# Changes to a nanobody against a DUF6883 domain-containing protein

Target, a DUF6883 domain-containing protein: MNINFLPNADKAQVGHEKIIKYLLSESHPDGRAKAVFFIKSGFTVKQWDVLAESLRKHGIIYPVVKTVKSEYGVRYCIEGPIETPNGSNPNIRTVWIVEEGCTKPRLITAYPVRRKE

Starting nanobody: EVQLVESGGGLVQPGRSLTLSCAASGFTFSGNLMGWYRQAPGKQRELVAAIFSDRTRLADSVKGRFTISRDNAKNSIYLQMNSLRPEDTALYYCAALFGGPKKDYWGQGTQVTVSS

Predicted starting complex, target first:
Amino acid sequence: MNINFLPNADKAQVGHEKIIKYLLSESHPDGRAKAVFFIKSGFTVKQWDVLAESLRKHGIIYPVVKTVKSEYGVRYCIEGPIETPNGSNPNIRTVWIVEEGCTKPRLITAYPVRRKE
Amino acid sequence: EVQLVESGGGLVQPGRSLTLSCAASGFTFSGNLMGWYRQAPGKQRELVAAIFSDRTRLADSVKGRFTISRDNAKNSIYLQMNSLRPEDTALYYCAALFGGPKKDYWGQGTQVTVSS
């Protein structure tokens, strides 16, 4: 049985706006709970690149747990601990898309999950 | 500044083994994603192996044959390459993978040639 990894994960993109306006934005209606979680883990808007690095590392080193195909591309769900500034290193799911016609993955979202799922 | 120095490449016969070493300086080695890439002539550079904390990732083409390891005391990573094949012939690079907005750092490479 082959363990699958995110294709082209080392070329994955984690967008500045995704982090600033969603993952670290307590005012975003769909992202607020995620932002509270990441801020409590020690991430800050000033050092948004630290979260971007941790998310990219997560997408490279941990295996895909779920793949969802659609007409817009393929989504990959990856689970594992994320390295955090406060050292808690909680288990999270990152969700990536490789859009139809593209080769590089792009981060859609990230959120905490229970271990052993 | 980050420096990465590879060693251990050479000419070997198919089926034999080599160990590549990469010594890193200029950053805290633990907590960083490190990897081995290779580039064969006329091909794009590809990720061969990565290591972060206690997790490793290997390219499908080398699973069961290659192993990546780390020695934090020596600030070094290693690539153990067993059962080498002619298609493993490439320039092998060590890399520090810091993430999308930050620059990744590369060594100069060490040549591995697998030929009869």
């Amino acid at each position: 049985m082959n363990i699958n990894f995110l294709p082209n994960a080392d070329k994955a993109q984690v967008g500045h706006e995704k982090i600033i306006k969603y993952l670290l934005s307590e005012s975003h209606p769909d992202g607020r709970a995620k932002a509270v979680f990441f801020i409590k883990s020690g991430f800050t808007v000033k050092q948004w690149d630290v979260l971007a690095e941790s998310l990219r590392k997560h997408g490279i080193i941990y295996p895909v747990v779920k793949t969802v195909k659609s007409e817009y591309g393929v989504r990959y769900c990856i689970e594992g601990p994320i390295e955090t500034p406060n050292g808690s290193n909680p288990n999270i799911r990152t969700v990536w898309i490789v859009e139809e016609g593209c080769t590089k993955p792009r981060l859609i979202t990230a959120y905490p999950v229970r271990r052993k799922e | 500044e980050v420096q990465l120095v590879e060693s251990g490449g050479g000419l070997v016969q198919p089926g034999r083994s080599l160990t590549l070493s990469c010594a890193a300086s200029g950053f805290t080695f633990s907590g960083n994603l490190m990897g081995w890439y290779r580039q064969a002539p006329g091909k794009q550079r590809e990720l061969v192996a990565a290591i972060f904390s206690d997790r490793t990732r290997l390219a499908d083409s080398v699973k069961g044959r290659f192993t990546i390891s780390r020695d934090n005391a020596k600030n070094s990573i290693y690539l153990q390459m067993n059962s080498l094949r002619p298609e493993d012939t490439a320039l092998y690079y060590c890399a520090a993978l810091f993430g999308g907005p930050k620059k990744d750092y590369w060594g100069q490479g060490t040549q591995v040639t697998v030929s009869s």

The site combines a target helix carrying R56, K57, I60 and I61 with loops carrying F5, D10, Y62 and E83. The starting nanobody meets it with all three CDRs and part of its framework. Numbering runs sequentially along each chain and follows no antibody scheme. All structures and effects on binding here are computed predictions, with nothing measured.

1. We begin with L33D/I51W/K102S. L33 in CDR1 rests against target K57 and I60, while I51 in CDR2 and K102 in CDR3 graze target I61 and E53, respectively. For predicted binding, the combination is highly detrimental. No reliable pose emerges. A carboxylate beside target I60 may be costly, but the three changes cannot be separated.

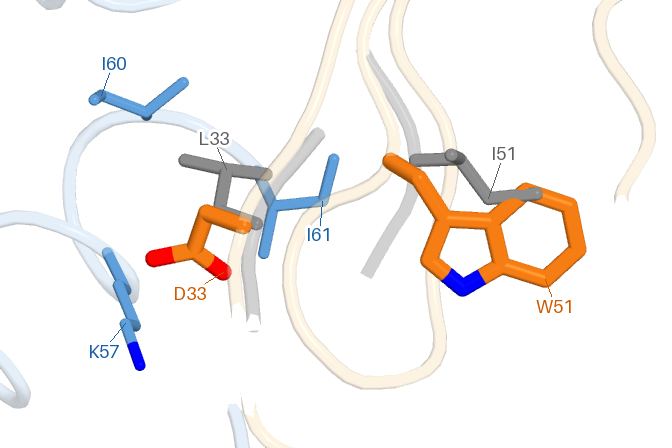
L33D/I51W overlaid on the earlier pose, with old side chains gray, new ones orange, and target K57, I60 and I61 blue. Only one of the repeated predictions is pictured each time, with dashes for its possible hydrogen bonds; the text follows the consensus of the predictions, so the two can differ.

2. A50Y/T56W puts two aromatics into CDR2, where A50 brushes target I60 and I61, and T56 brushes target F5 and I61. Predicted binding trails far behind that of the working design, still the starting sequence. The placement is uncertain, perhaps because the rings lack room.

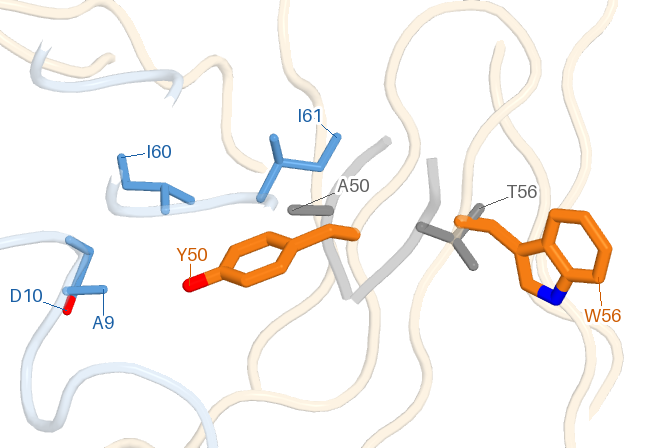
A50Y/T56W with target D10, I60 and I61.

3. G99N adds a side chain to a CDR3 glycine that skims target E53 and R56. This sequence is predicted to bind much more loosely. There is no dependable pose to inspect, but the loop may need glycine's small size or backbone freedom.

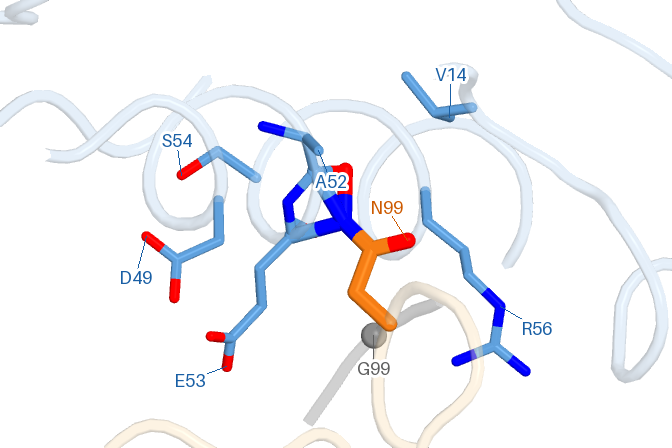
G99N with target D49, E53 and R56.

4. A50M lengthens the alanine beside target I60 and I61. In the model, this lowers affinity sharply and leaves the pose unresolved. Together with design 2, it suggests that binder position 50 has little space, even for a flexible hydrophobic chain.

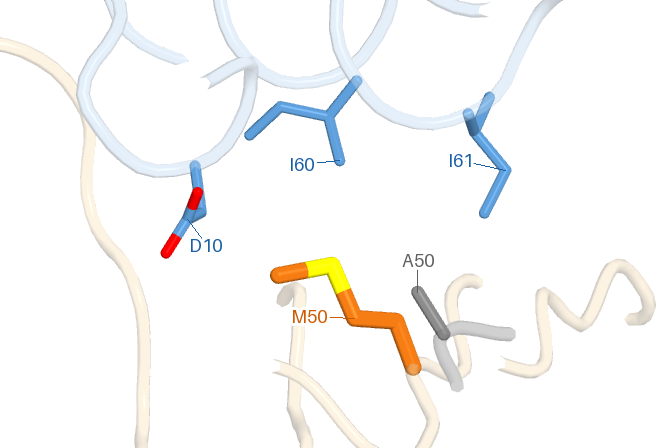
A50M with target D10, I60 and I61.

5. L97F replaces a CDR3 leucine in light contact with target R56 and K57. Its predicted effect is to weaken binding greatly. No convincing complex forms. Both residues are hydrophobic, so shape is the likelier problem.

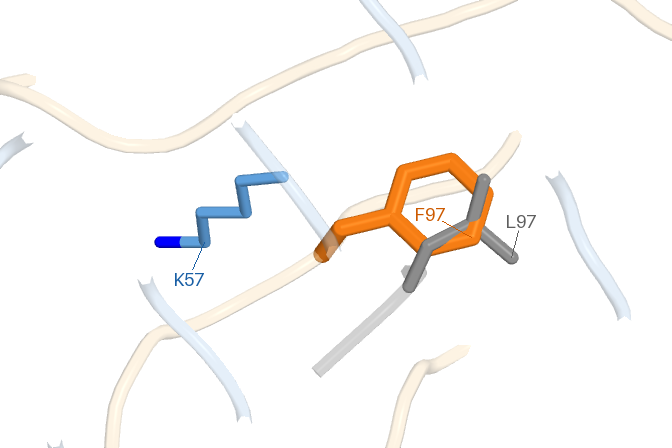
L97F with target K57.

6. In R55N/L97I/P101G, the old R55 lies against target Y62, L97 grazes target R56 and K57, and P101 sits on target W48 and D49. These changes leave predicted affinity compromised. Without a trustworthy pose, the contacts cannot tell us which is responsible.

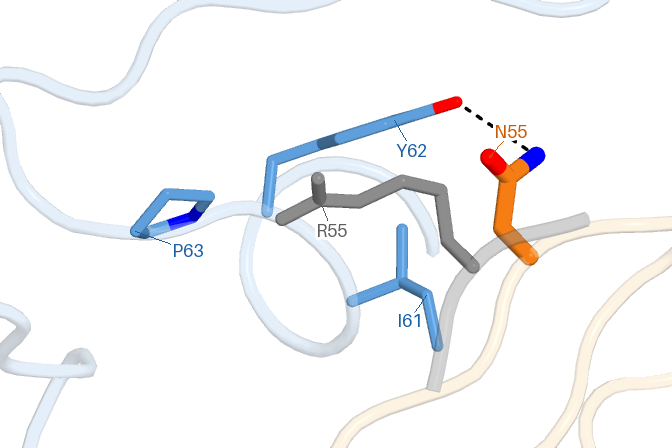
R55N with target I61, Y62 and P63.

7. R57N/G100A alters CDR2 and CDR3. R57 leans on target F5 and hydrogen bonds to the target backbone at L6 and I60, while G100 just reaches target R56. As far as predicted binding goes, the pair is beneficial, and this becomes the working design. N57 bonds to the backbone of target N4 and I60 and nestles against target N4, F5 and I61. Binder L47, A50 and A59 also close around target F5, whereas A100 has no lasting contact. The shorter amide plausibly lets this face sit closer, although neither change is tested alone.

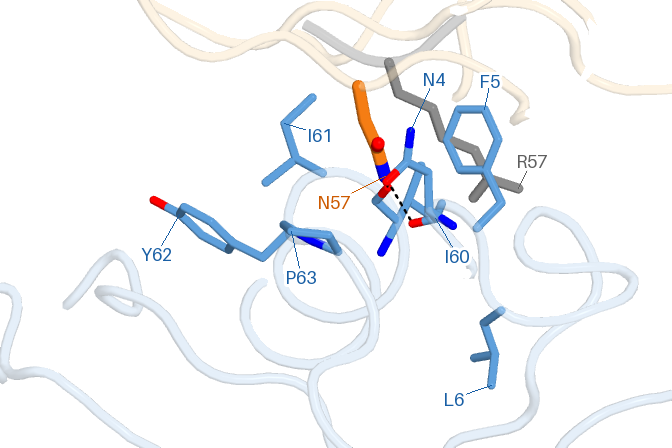
R57N with target N4, F5, L6, I60 and I61.

8. N57M/L97E/G99D replaces that asparagine along with L97, whose backbone now bonds to target R56, and G99, which skims the same arginine. Computed binding falls far short of the working design's, with no reliable pose. Methionine cannot reproduce the amide's hydrogen bonds, and two new acids may also disturb CDR3.

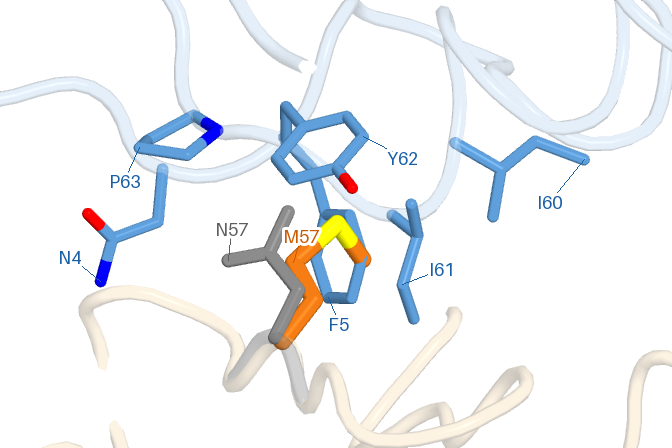
N57M overlaid on the earlier pose, with target N4, F5, I60 and I61.

9. Next is G31W/L33Y/F98D. G31 brushes target K57, L33 rests on target I60, and F98 lightly meets target E53 and R56. The sequence is expected to bind far more loosely. Its placement is unclear; extra bulk in CDR1 or an acid near target E53 could each contribute.

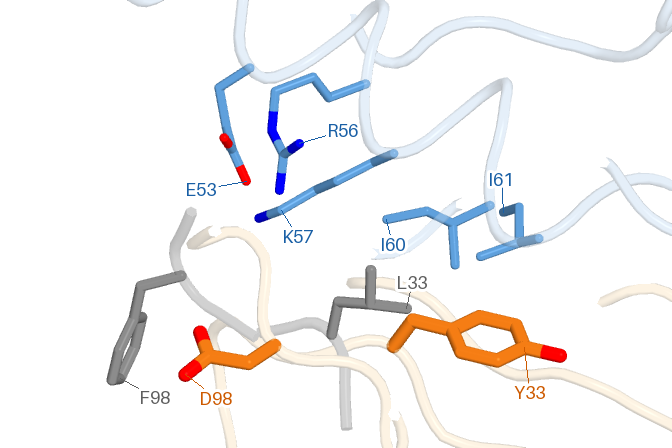
L33Y/F98D with target E53, R56, K57 and I60.

10. L97Y changes only the leucine whose backbone bonds to target R56. This lowers predicted affinity. Y97 lies against target D10 instead, and binder R45 gains a salt bridge to that aspartate while approaching the like-charged target K11. Binder N57 trades its bonds to the backbone of target N4 and I60 for one to target I61, and loses its packing there. The ring seems to shift the interface at CDR2's expense.

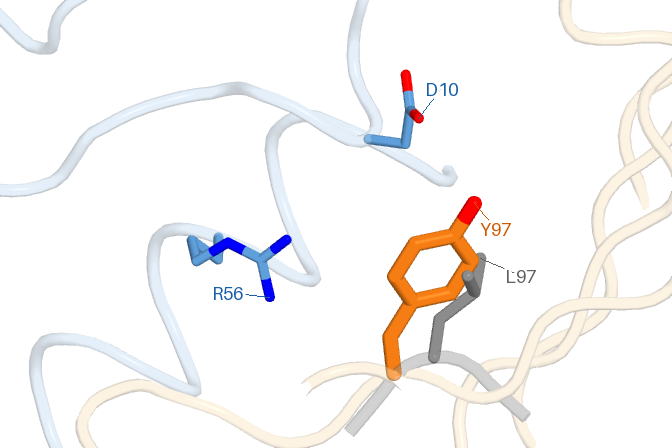
L97Y with target D10 and R56.

11. L33F/D104N enlarges the leucine on target I60 and neutralizes a CDR3 aspartate that now has no stable partner. What this does to modelled binding is weaken it severely. The pose is unresolved, though the result would fit a preference for leucine's shape at binder position 33.

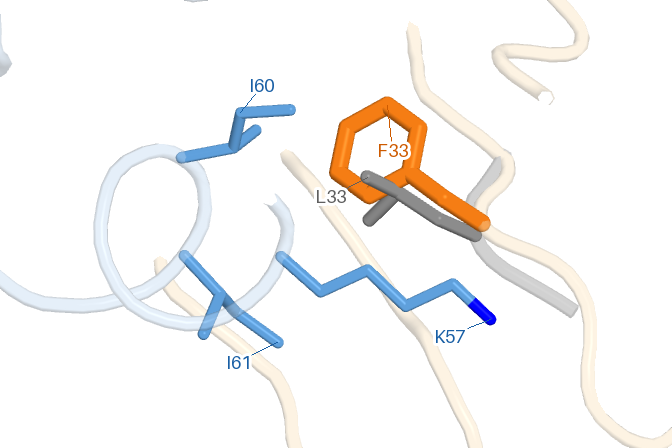
L33F with target K57, I60 and I61.

12. F52L/R55N/L58I lies entirely in CDR2. F52 contacts target K57, I61 and E83, R55 lies against target Y62, and the L58 backbone bonds to target N4. Together the changes give improved predicted affinity, and all three enter the working design. L52 keeps target K57 and I61 but leaves E83, N55 stays on target Y62, and I58 only grazes target N4 and F5. Smaller side chains at 52 and 55 may fit more easily, but the contacts do not clearly explain the gain.

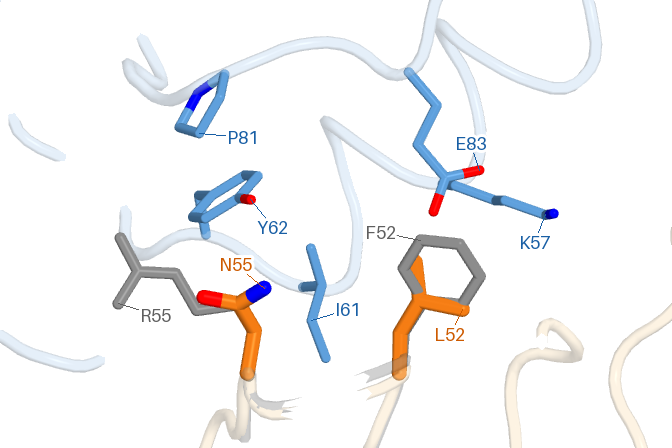
F52L/R55N with target K57, I61, Y62 and E83.

13. L97Y is now made in this new background, where the L97 backbone still bonds to target R56. For predicted binding, it is detrimental. Y97 again moves to target D10, and binder L33 adds contact with target I61. These contacts apparently do not make up for the arrangement that leucine supports.

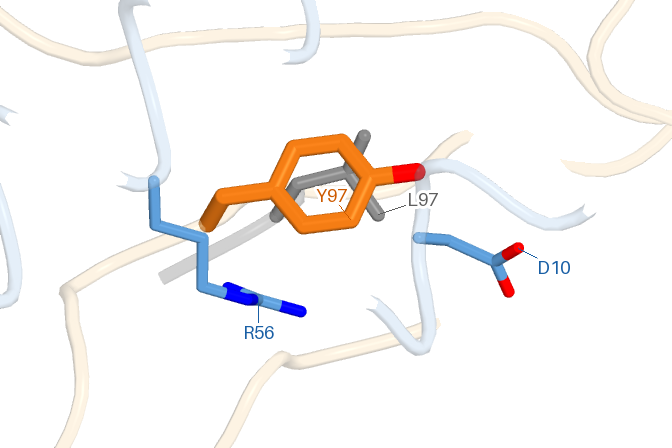
L97Y with target D10 and R56.

14. In T56Y/N57L/F98D, the old T56 skims target I61, and N57 touches target F5 and I61 while bonding to the backbone of target I60. F98 bonds through its own backbone to target R56. Predicted binding lags far behind the working design's, without a credible pose. Leucine is close to asparagine in size but lacks its amide, which is one possible cause among three.

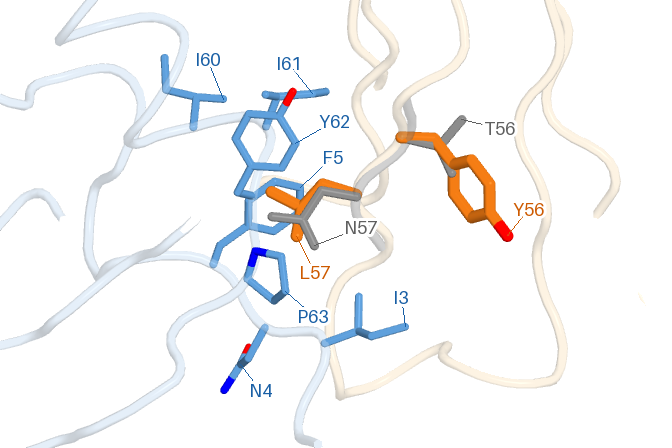
T56Y/N57L overlaid on the earlier pose, with target F5, I60 and I61.

15. N57G/I58T/L97T removes the side chain lodged against target F5 and I61. It also puts threonine in place of I58, which grazes target N4 and F5, and L97, whose backbone bonds to target R56. This sequence is computed to bind much less tightly. No clear pose results, possibly because both CDR2 and CDR3 lose support.

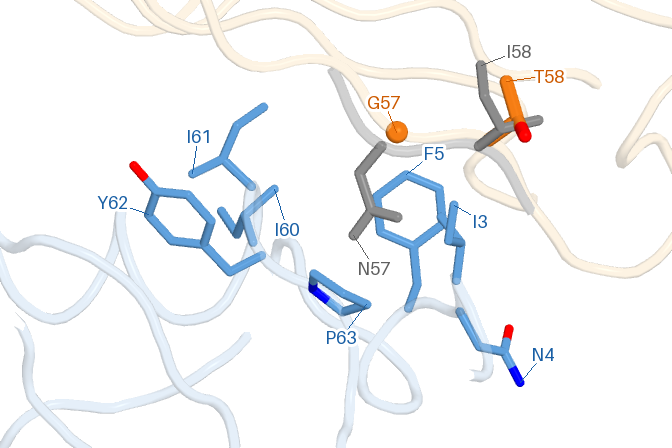
N57G/I58T overlaid on the earlier pose, with target N4, F5, I60 and I61.

16. F29V shrinks a CDR1 residue with no persistent target contact. It raises predicted affinity and joins the working design. V29 has no such contact either, so the interface offers no direct explanation. An effect on how CDR1 sits is possible.

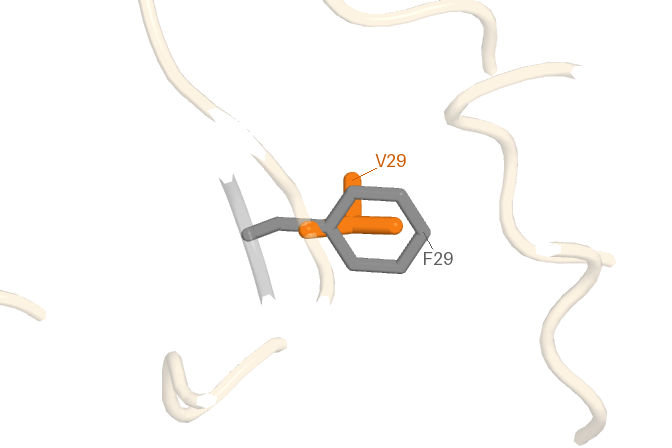
F29V, with no target residue close enough to draw.

17. L97Y/P101G changes the leucine whose backbone bonds to target R56 and a proline that now has no regular partner. The predicted effect is to weaken binding greatly. Y97 contacts target D10, R56 and I60, binder L33 reaches target I61, and binder D104 forms a salt bridge with target R56. However, binder Y37 loses its hydrogen bond to target D10, and the backbone at binder positions 97 and 98 releases target R56. Those bonds seem to matter more than the added contacts.

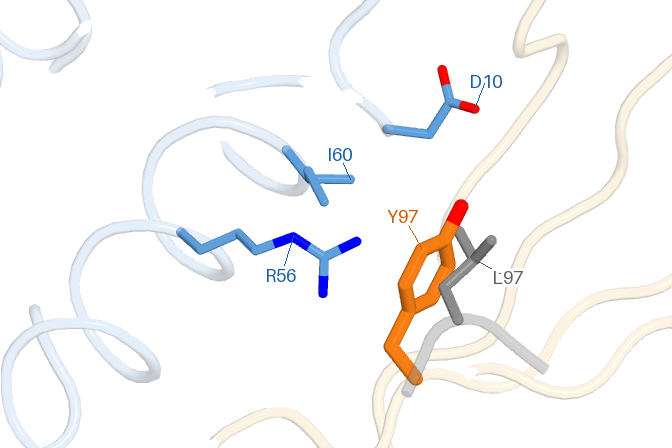
L97Y with target D10, R56 and I60.

18. L97Y/P101G/K102G replaces the same leucine at target R56, plus a proline and a lysine that both lack stable target contacts. The resulting affinity is predicted to be badly compromised. Y97 lies on target D10, binder L33 meets target I61, binder D60 bonds to the backbone of target I3, and binder D104 pairs with target R56. Binder Y37 keeps its bond this time, but both backbone bonds to target R56 disappear, pointing to their loss as a shared problem.

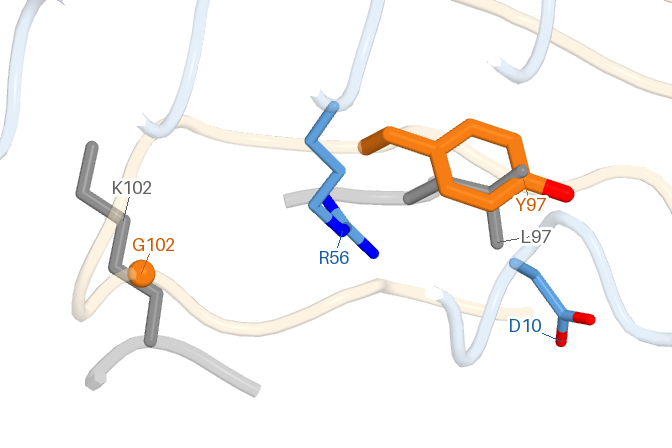
L97Y/K102G with target D10 and R56.

19. S53R/L97Y/P101G combines the changes of design 17 with one at a CDR2 serine that just reaches target E83. As far as predicted binding goes, it is detrimental relative to the working design. R53 forms a salt bridge with target E83, and Y97 lies against target R56 and I60, but the hydrogen bonds lost in design 17 are missing again. The drop is smaller than in that design, so the new salt bridge may partly compensate.

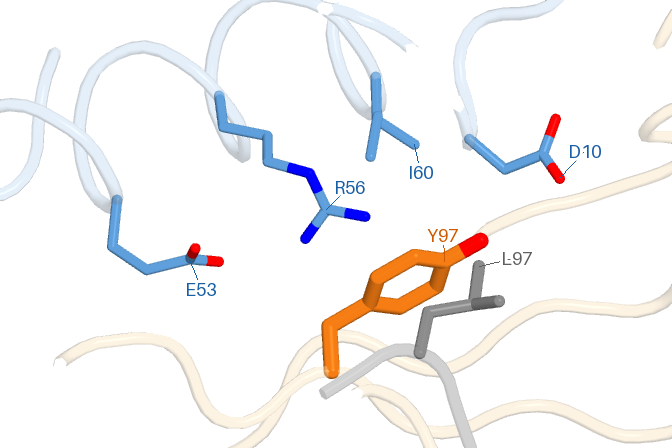
L97Y with target D10, E53, R56 and I60.

The best design overall is design 16, which carries F29V/F52L/R55N/R57N/L58I/G100A and is predicted to bind far better than the start, with a confidently modelled interface.

Final sequence: EVQLVESGGGLVQPGRSLTLSCAASGFTVSGNLMGWYRQAPGKQRELVAAILSDNTNIADSVKGRFTISRDNAKNSIYLQMNSLRPEDTALYYCAALFGAPKKDYWGQGTQVTVSS

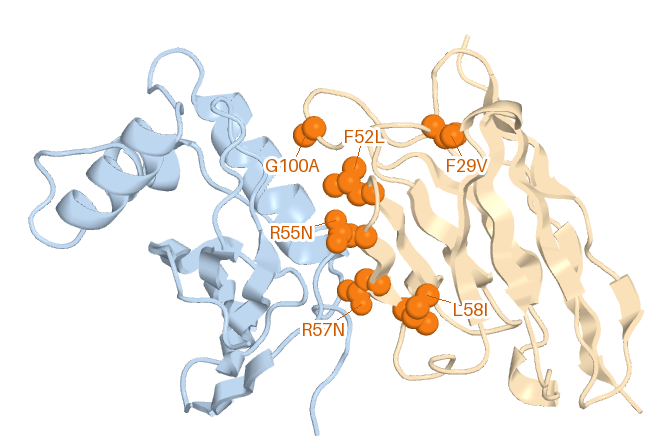
The final complex, with the target pale blue, the binder pale orange and side chains that differ from the start as orange spheres.

Against this target, the predictions favor a compact CDR2 and framework face. Binder N57 is central, bonding to the target backbone at N4, I60 and Y62, while binder L47, A50 and A59 surround target F5. Leucines at binder positions 33 and 52 cover the target helix at K57, I60 and I61. Polar contacts complete the site: binder N55 bonds to target Y62, binder Y37 to target D10, and binder D60 and the I58 backbone to target N4. In CDR3, the predictions favor keeping L97, F98 and G99, with the backbone of the first two bonded to target R56.

They disfavor bulk at binder position 50, aromatics at 97 and the side chains tried at 99. Replacing binder L33 or N57 also fares poorly, though only tested alongside other changes. Overall, they favor modest side chains that preserve the backbone hydrogen bonds over larger ones that add contacts at those bonds' expense.